# An antibody Fv against a cyanobacterial predicted nucleic-acid-binding protein

The binder covers a largely helical surface near the target's C-terminus, where glutamates and lysines lie among aromatic and aliphatic side chains. The target is annotated as "predicted nucleic-acid-binding protein termination", from Cyanophyceae.

Target sequence: MRIVRVYPEQKVSLDQGMGRSAYICPQAQCLNLAQKKKRLPRALKTDIPLEIYERLWQKLEYQEKMDK

Starting Fv: VH: QVQLQQSGGGLVQPGGSMKIFCAASGFAGGLARMDWVRQSPEKGLEWVAEINSYTETPETYYAESVKGRFTITRDDSKSRMSLQMNSLRAEDTGIYYCSGLHRPLFYWGQGTTVTVSS VL: DIQLTQTPLSLPVSLGDQASISCRSSQSLVNNKGVTFLHWYLQKPGQSPKLLIYKVSNRVSGVPDRFSGSGSGTDFTLKISSVEAEDLGVYFCSQDYDLMTFGGGTKLEIK

Folding the sequences together gives this model.
């Protein structure tokens, strides 16, 4: 999963836009660890809105339902 | 402090209609998926309907026993869900719960009673 | 639809006993990444169901460690190592691998 701080607005988005990027493996344990250790704020050098974490969890939730 | 608060319900005659509501609050990022589940002494817990917005096109799913009679909808903010129940039957009587997935947990409302009787 | 069969339907115990509740699924609840979509709830009289354990064995925060879940594929077990009065009520297994379904419930009650 790709998370990007979009230039020039400096907003955090998923998969879309140009700018500083961070990557999390598409598994619950990867996202849980990344959130616990604050890997996204460090990698993107910005605060991450709580909404972004929920959208990442929703994307994971959907993938798990499709992985049949 | 997350909460699912339900409203509506009551007594209705067979063949009648009723609408019940569920309001979500305190869920960061909202709920992509919400469900209605009903409970009766005869059938126990019985899933009724799901609405989700995992993709740009919202998806709805219904138990076979309610297809064509019930309609699940959610407002644009996705904080308020409703269930329109038409052509009600005695076997639709029960306690209706809303449920929401805010991963990893399923949260439940307090329940509302729907009684279909003459 | 995926059927869940719980046994026993009623489980009379004395306080301090170990309790064991079985849930059997009509088909596998495991996806191709090894995630298993089986959950356990407790419903106390006059209350909505409350999630105890999600994805087989994960206790919800605040659930005592005397509760444990185990199992694989189609066969699942909820154990209570030492039953306390607040544990009495009806236990349900639930799956959301496909359209959500529930077991018939197991009433945990005092002898």
């Amino acid at each position: 999963m790709r998370i990007v701080r979009v230039y020039p607005e400096q907003k955090v988005s998923l998969d879309q836009g140009m700018g500083r990027s961070a990557y999390i493996c598409p598994q619950a344990q990867c996202l849980n660890l990344a959130q616990k250790k604050k890997r996204l704020p460090r990698a993107l050098k910005t605060d991450i809105p709580l909404e972004i974490y929920e959208r990442l969890w929703q994307k994971l939730e959907y993938q798990e339902k499709m992985d049949k | 402090q997350v909460q699912l608060q339900q409203s509506g319900g009551g007594l209705v005659q067979p063949g009648g209609s009723m609408k019940i509501f569920c309001a979500a609050s305190g869920f960061a990022g909202g709920l992509a998926r919400m469900d209605w589940v009903r409970q009766s002494p005869e059938k126990g817990l019985e899933w009724v309907a799901e609405i989700n917005s995992y993709t740009e096109t919202p998806e709805t799913y219904y138990a076979e026993s309610v297809k064509g009679r019930f309609t699940i909808t959610r407002d644009d903010s996705k904080s308020r869900m409703s269930l329109q129940m038409n052509s009600l039957r005695a076997e639709d009587t029960g306690i209706y719960y809303c449920s929401g997935l805010h991963r990893p947990l399923f949260y439940w409302g307090q329940g509302t009673t729907v009684t279909v009787s003459s | 639809d995926i059927q869940l069969t719980q046994t026993p339907l009623s489980l009379p115990v004395s306080l301090g006993d170990q309790a064991s509740i079985s849930c059997r699924s009509s088909q596998s609840l495991v996806n191709n990444k090894g995630v298993t979509f089986l959950h356990w709830y407790l419903q106390k009289p006059g209350q909505s169901p409350k999630l105890l354990i999600y994805k087989v064995s994960n206790r919800v925060s605040g659930v005592p460690d005397r509760f444990s879940g185990s199992g694989s594929g189609t066969d699942f077990t909820l154990k209570i190592s030492s039953v306390e009065a607040e544990d009495l009520g009806v236990y349900f297994c639930s799956q959301d691998y496909d359209l959500m379904t529930f077991g018939g419930g197991t009433k945990l009650e005092i002898k």

Residues are numbered sequentially along each chain, without an antibody numbering scheme. All structures and outcomes here are computed predictions, and none has been confirmed by experiment. Each candidate is made from and compared with the incumbent, the best design so far.

## 1. Heavy-chain p.Arg33His

With heavy-chain p.Arg33His in CDR-H1, the modelled interface deteriorates. The arginine sits close to target Lys65, so removing its positive charge might seem helpful. However, the histidine candidate has no reliable pose, and the contacts do not explain the loss.

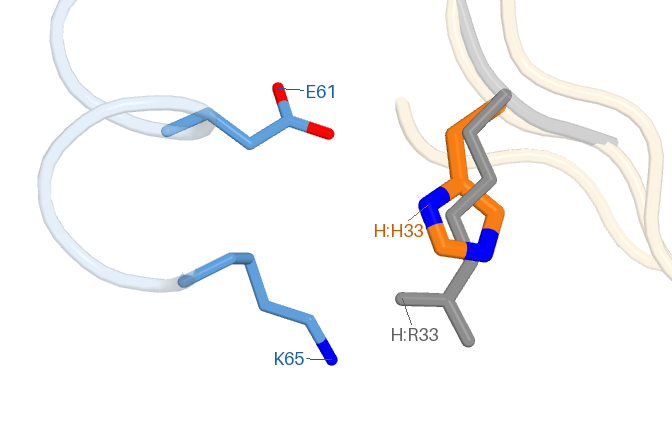
Heavy-chain p.Arg33His overlaid on the incumbent's pose, with the old side chain gray, the new one orange, and target Glu61 and Lys65 blue. The close-ups each come from a single predicted structure, whose polar contacts are dashed; only those that persist from model to model count as bonds in the text.

## 2. Heavy-chain p.Ala32Ser

Heavy-chain p.Ala32Ser, also in CDR-H1, makes the modelled interface deteriorate. Alanine rests against target Gln58, whereas the serine candidate cannot be placed with confidence. The added hydroxyl may lack room or a hydrogen-bond partner.

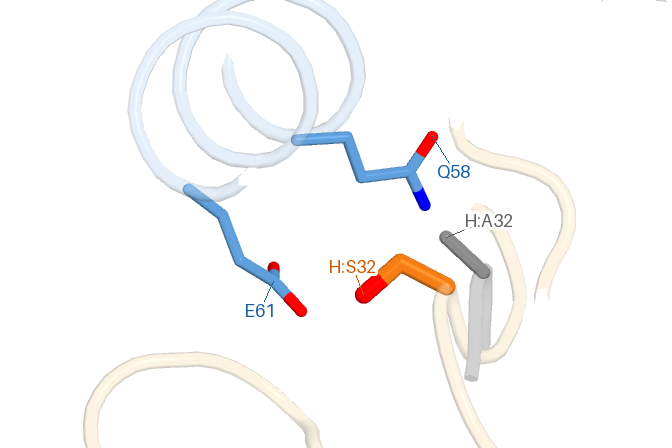
Heavy-chain p.Ala32Ser overlaid on the incumbent's pose, with target Gln58 and Glu61.

## 3. Heavy-chain p.Gly29Leu

This candidate carries heavy-chain p.Gly29Leu in CDR-H1, and the modelled interface deteriorates. Glycine only grazes target Glu51, Glu54 and Gln58, and leucine leaves the docking uncertain. A bulky hydrocarbon plausibly suits this polar patch poorly.

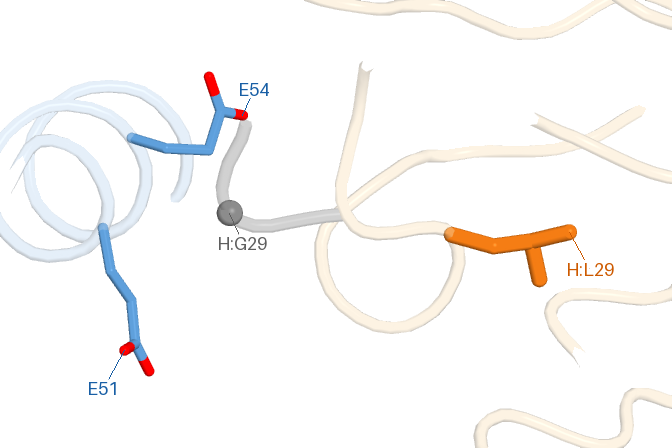
Heavy-chain p.Gly29Leu overlaid on the incumbent's pose, with target Glu51 and Glu54.

## 4. Light-chain p.Lys55Tyr

After light-chain p.Lys55Tyr in CDR-L2, the modelled interface deteriorates sharply. Lysine forms a salt bridge with target Glu64, which neutral tyrosine cannot reproduce. No dependable pose emerges, suggesting that this charge pair helps locate the light chain.

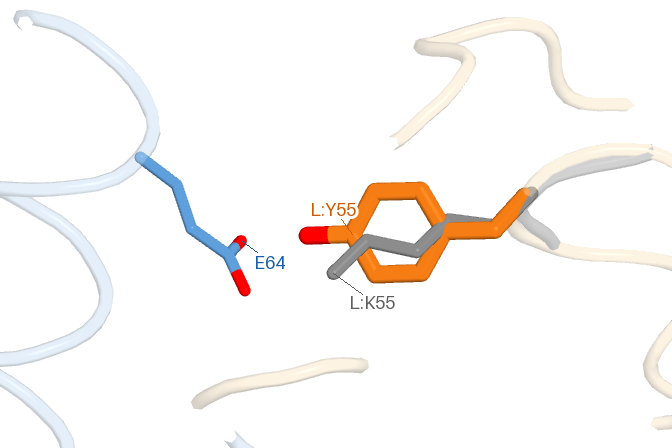
Light-chain p.Lys55Tyr overlaid on the incumbent's pose, with target Glu64.

## 5. Heavy-chain p.Ala32Thr

With heavy-chain p.Ala32Thr, the modelled interface deteriorates. Alanine's packing against target Gln58 gives way to an uncertain arrangement. Threonine and serine both add size and polarity, and either property could be the difficulty.

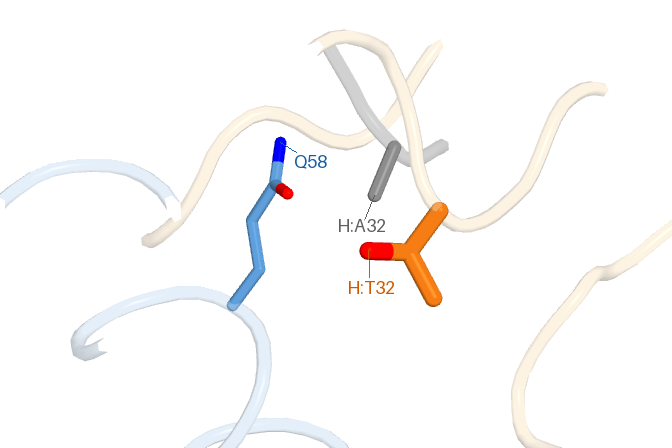
Heavy-chain p.Ala32Thr beside target Gln58.

## 6. Light-chain p.Asp98Lys

Light-chain p.Asp98Lys reverses a charge in CDR-L3, and the modelled interface deteriorates. Aspartate makes only glancing contact with target Lys65 and Lys68, but charges act over a distance. Repulsion between lysines is a reasonable inference, although there is no trustworthy pose to check.

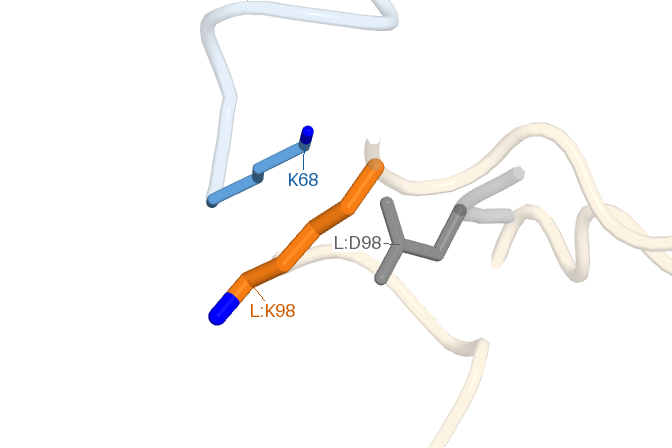
Light-chain p.Asp98Lys beside target Lys68.

## 7. Heavy-chain p.Ala28Pro and light-chain p.Lys33Asn

Pairing heavy-chain p.Ala28Pro in CDR-H1 with light-chain p.Lys33Asn in CDR-L1 leaves the modelled interface essentially unchanged. Proline lies against target Leu50 as alanine does, while asparagine exchanges lysine's salt bridge and packing with target Asp67 for a hydrogen bond.

Nearby, light-chain Asn32 gains contact with target Lys68, and light-chain Asn31 loses contact with target Asp67. The replacements may each be tolerated or may offset one another. Neither is carried forward.

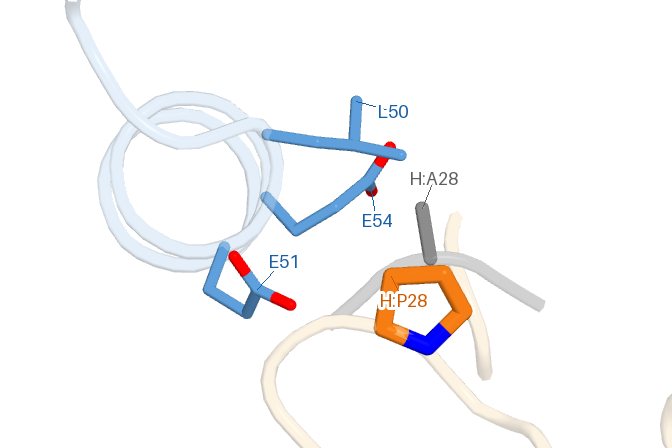
Heavy-chain p.Ala28Pro with target Leu50, Glu51 and Glu54.

## 8. Heavy-chain p.Tyr54Arg and light-chain p.Asn32Phe

When heavy-chain p.Tyr54Arg in CDR-H2 accompanies light-chain p.Asn32Phe in CDR-L1, the modelled interface deteriorates severely. The tyrosine hydrogen-bonds to target Glu61 and lies against both it and target Tyr62. The asparagine meets target Asp67 through packing and a backbone-to-backbone hydrogen bond. The candidate's placement is unresolved, and disturbing either site could be responsible.

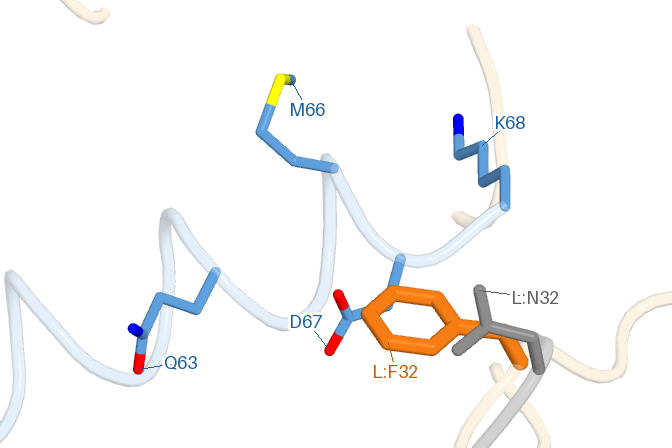
Light-chain p.Asn32Phe overlaid on the incumbent's pose, with target Gln63, Met66, Asp67 and Lys68.

## 9. Light-chain p.Asn31Thr and p.Lys55Arg

Light-chain p.Asn31Thr and p.Lys55Arg enter together, and the modelled interface deteriorates greatly. In the incumbent, this CDR-L1 asparagine touches target Asp67 and hydrogen-bonds to the backbone of target Glu64, the lysine's salt-bridge partner.

Arginine retains the charge, yet no convincing pose results. Its broader tip or threonine's shorter, branched shape may fit badly, but their effects cannot be separated.

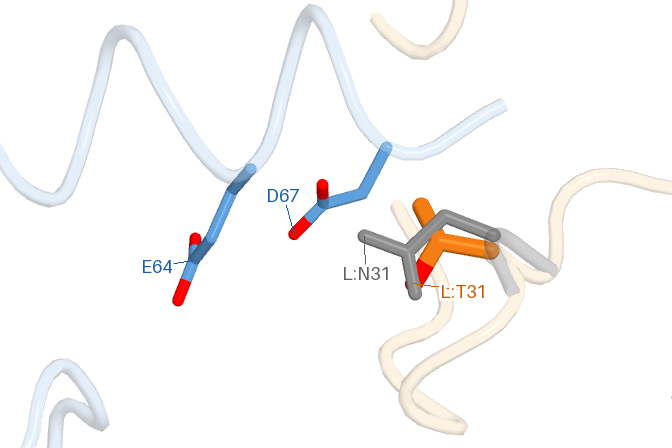
Light-chain p.Asn31Thr overlaid on the incumbent's pose, with target Glu64 and Asp67.

## 10. Light-chain p.Tyr97Ser

Following light-chain p.Tyr97Ser in CDR-L3, the modelled interface deteriorates. Tyrosine leans on target Lys68 and hydrogen-bonds to it through the binder's backbone. Serine could in principle keep that bond, so lost ring packing is a likely cause, though the new pose is too uncertain to tell.

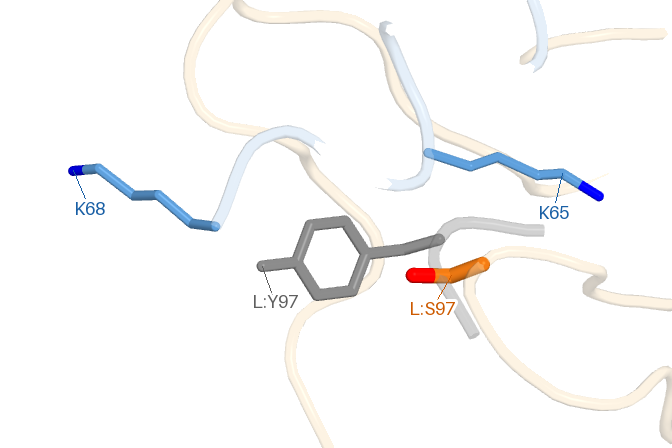
Light-chain p.Tyr97Ser with target Lys65 and Lys68.

## 11. Heavy-chain p.Gly29Asn

With heavy-chain p.Gly29Asn, the modelled interface holds about level. Where glycine hardly reaches the target, asparagine packs against target Glu51, hydrogen-bonds to its backbone, and bonds to target Glu54 through both side chain and backbone. Heavy-chain Ala28 also gains contact with these glutamates.

The extra contacts bring no clear benefit, perhaps because removing water from the amide offsets them. The starting design remains the incumbent.

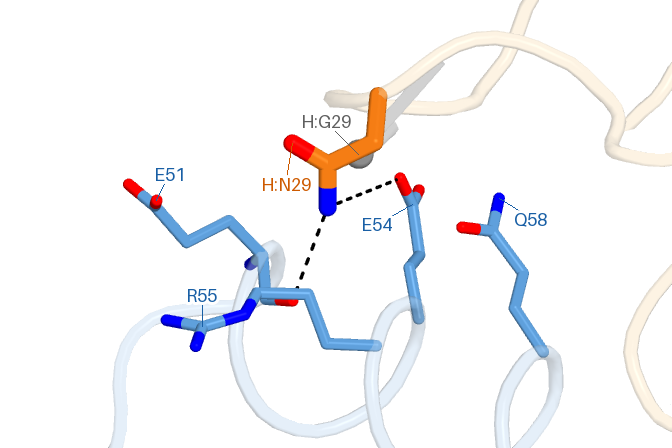
Heavy-chain p.Gly29Asn with target Glu51, Glu54, Arg55 and Gln58.

## 12. Heavy-chain p.Tyr54Ser and light-chain p.Asp96Glu

Heavy-chain p.Tyr54Ser is combined with light-chain p.Asp96Glu in CDR-L3, and the modelled interface deteriorates markedly. Serine removes the ring that covers target Glu61 and Tyr62, while glutamate lengthens a residue whose backbone hydrogen-bonds to target Lys65. The complex has no reliable geometry. Both candidates lacking this tyrosine fare badly, but neither isolates its role.

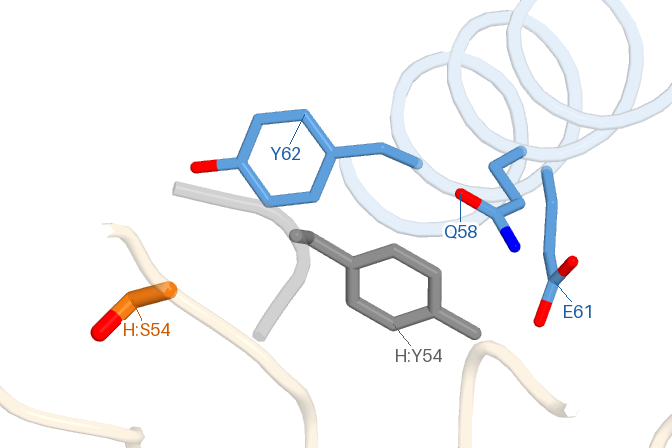
Heavy-chain p.Tyr54Ser overlaid on the incumbent's pose, with target Gln58, Glu61 and Tyr62.

## 13. Heavy-chain p.Gly29Ser

With heavy-chain p.Gly29Ser, the modelled interface improves. Glycine's marginal contacts give way to hydrogen bonds from serine's side chain and backbone to target Glu54. Heavy-chain Ala28 adds a backbone hydrogen bond to the same glutamate and settles against target Glu51.

Asparagine makes similar bonds without a gain, so contacts alone do not explain the result. Serine may supply the polarity that leucine lacks at less cost in bulk than asparagine. This candidate becomes the incumbent.

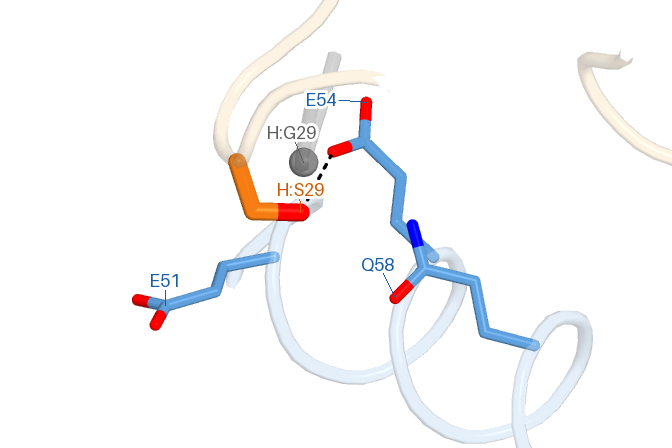
Heavy-chain p.Gly29Ser with target Glu51, Glu54 and Gln58.

## 14. Heavy-chain p.Gly30Ser and light-chain p.Phe37Ile

Adding heavy-chain p.Gly30Ser in CDR-H1 and light-chain p.Phe37Ile in CDR-L1 makes the modelled interface deteriorate steeply. Glycine's backbone hydrogen-bonds to target Gln58, and phenylalanine rests on target Glu64. Serine might distort the loop, or branched isoleucine might fill the ring's space poorly. With paired replacements and no secure pose, the cause stays open.

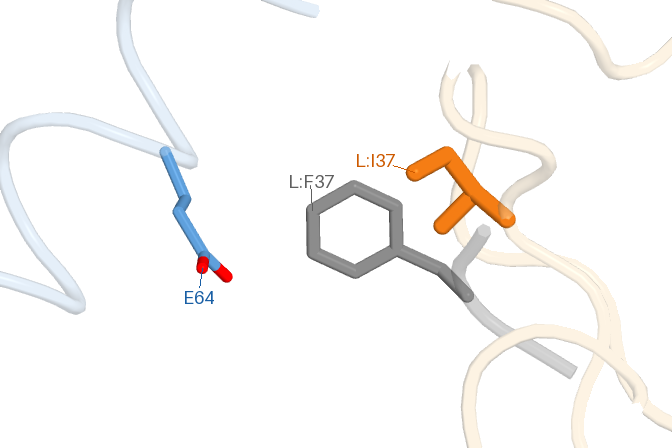
Light-chain p.Phe37Ile beside target Glu64.

## 15. Heavy-chain p.Ala32Gly and p.Pro104Phe

Heavy-chain p.Ala32Gly in CDR-H1 and p.Pro104Phe in CDR-H3 enter together, and the modelled interface improves greatly. Proline has no consistent target contact, whereas phenylalanine nestles among target Ala28, Trp57, Leu60, Glu61 and Glu64. Its backbone and that of heavy-chain Arg103 now hydrogen-bond to target Glu61.

Glycine largely gives up alanine's contact with target Gln58, which heavy-chain Tyr54 now touches. Heavy-chain Arg33 lies near target Lys68 instead of Lys65, and light-chain Asn31 and Val35 lose their contacts with target Glu64.

Covering a partly hydrophobic patch with an aromatic ring is a plausible explanation, but glycine may also let the loops settle, and neither replacement is tested alone. Both pass into the new incumbent.

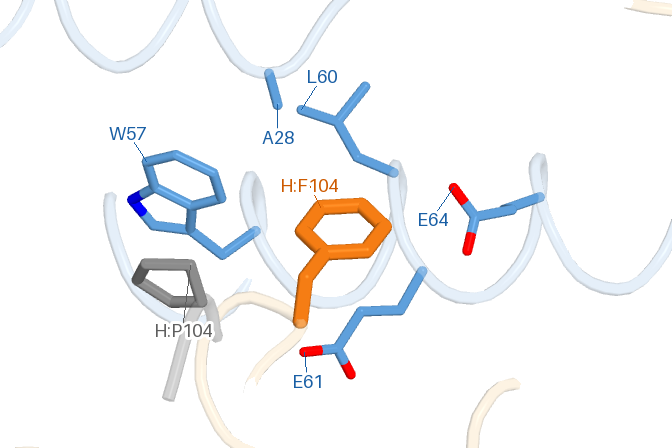
Heavy-chain p.Pro104Phe with target Ala28, Trp57, Leu60, Glu61 and Glu64.

## 16. Light-chain p.Phe37Leu

Light-chain p.Phe37Leu leaves the modelled interface much as it is. Leucine keeps phenylalanine's packing against target Glu64 but no longer reaches target Lys68. Among other shifts, heavy-chain Glu50 gains a salt bridge with target Lys65, while light-chain Asn32 loses its backbone bond to target Asp67. Gains and losses appear to balance, and the incumbent stays.

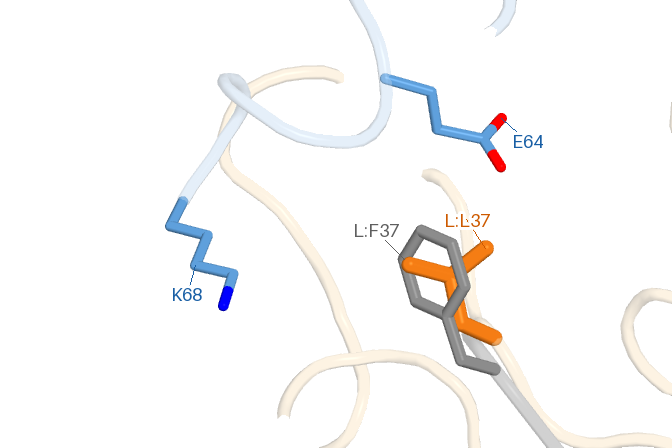
Light-chain p.Phe37Leu with target Glu64 and Lys68.

## The final design and what the predictions favor

The best design is candidate 15, carrying heavy-chain p.Gly29Ser, p.Ala32Gly and p.Pro104Phe. Its modelled interface improves greatly on the start and is predicted with moderate confidence.

Final Fv: VH: QVQLQQSGGGLVQPGGSMKIFCAASGFASGLGRMDWVRQSPEKGLEWVAEINSYTETPETYYAESVKGRFTITRDDSKSRMSLQMNSLRAEDTGIYYCSGLHRFLFYWGQGTTVTVSS VL: DIQLTQTPLSLPVSLGDQASISCRSSQSLVNNKGVTFLHWYLQKPGQSPKLLIYKVSNRVSGVPDRFSGSGSGTDFTLKISSVEAEDLGVYFCSQDYDLMTFGGGTKLEIK

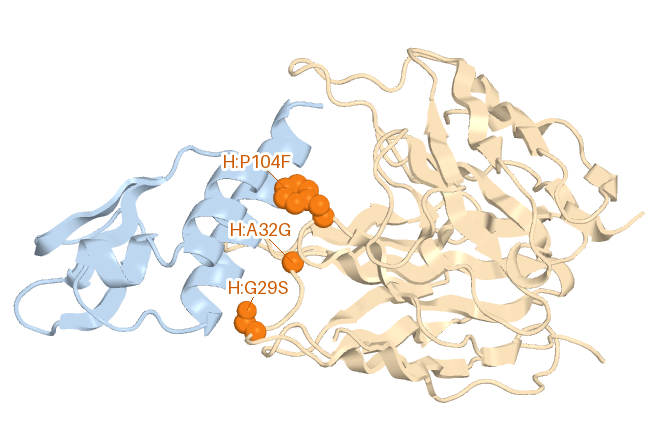
The whole final complex, with the target pale blue, the binder pale orange, and side chains that differ from the start as orange spheres.

Along the target's helix, the predictions favor aromatic packing, with heavy-chain Phe104 against target Trp57 and Leu60, and heavy-chain Tyr54 against target Glu61 and Tyr62. The evidence for both comes from paired replacements. They also favor small CDR-H1 residues: serine at heavy-chain position 29, although its hydrogen bonds are not evident in the final complex, and glycine at position 32 alongside Phe104.

Toward the target's C-terminus, they favor complementary charges, with light-chain Lys55 facing target Glu64, and light-chain Asp96 and Asp98 near the target's terminal lysines. Light-chain Tyr97 supplies packing against target Lys68, polar CDR-L1 residues meet target Asp67, and light-chain position 37 accepts phenylalanine or leucine.

The predictions argue against leucine at heavy-chain position 29, serine or threonine at 32, and histidine at 33. On the light chain, they discourage trading Lys55 for tyrosine, shrinking Tyr97 to serine, or placing a positive charge at position 98.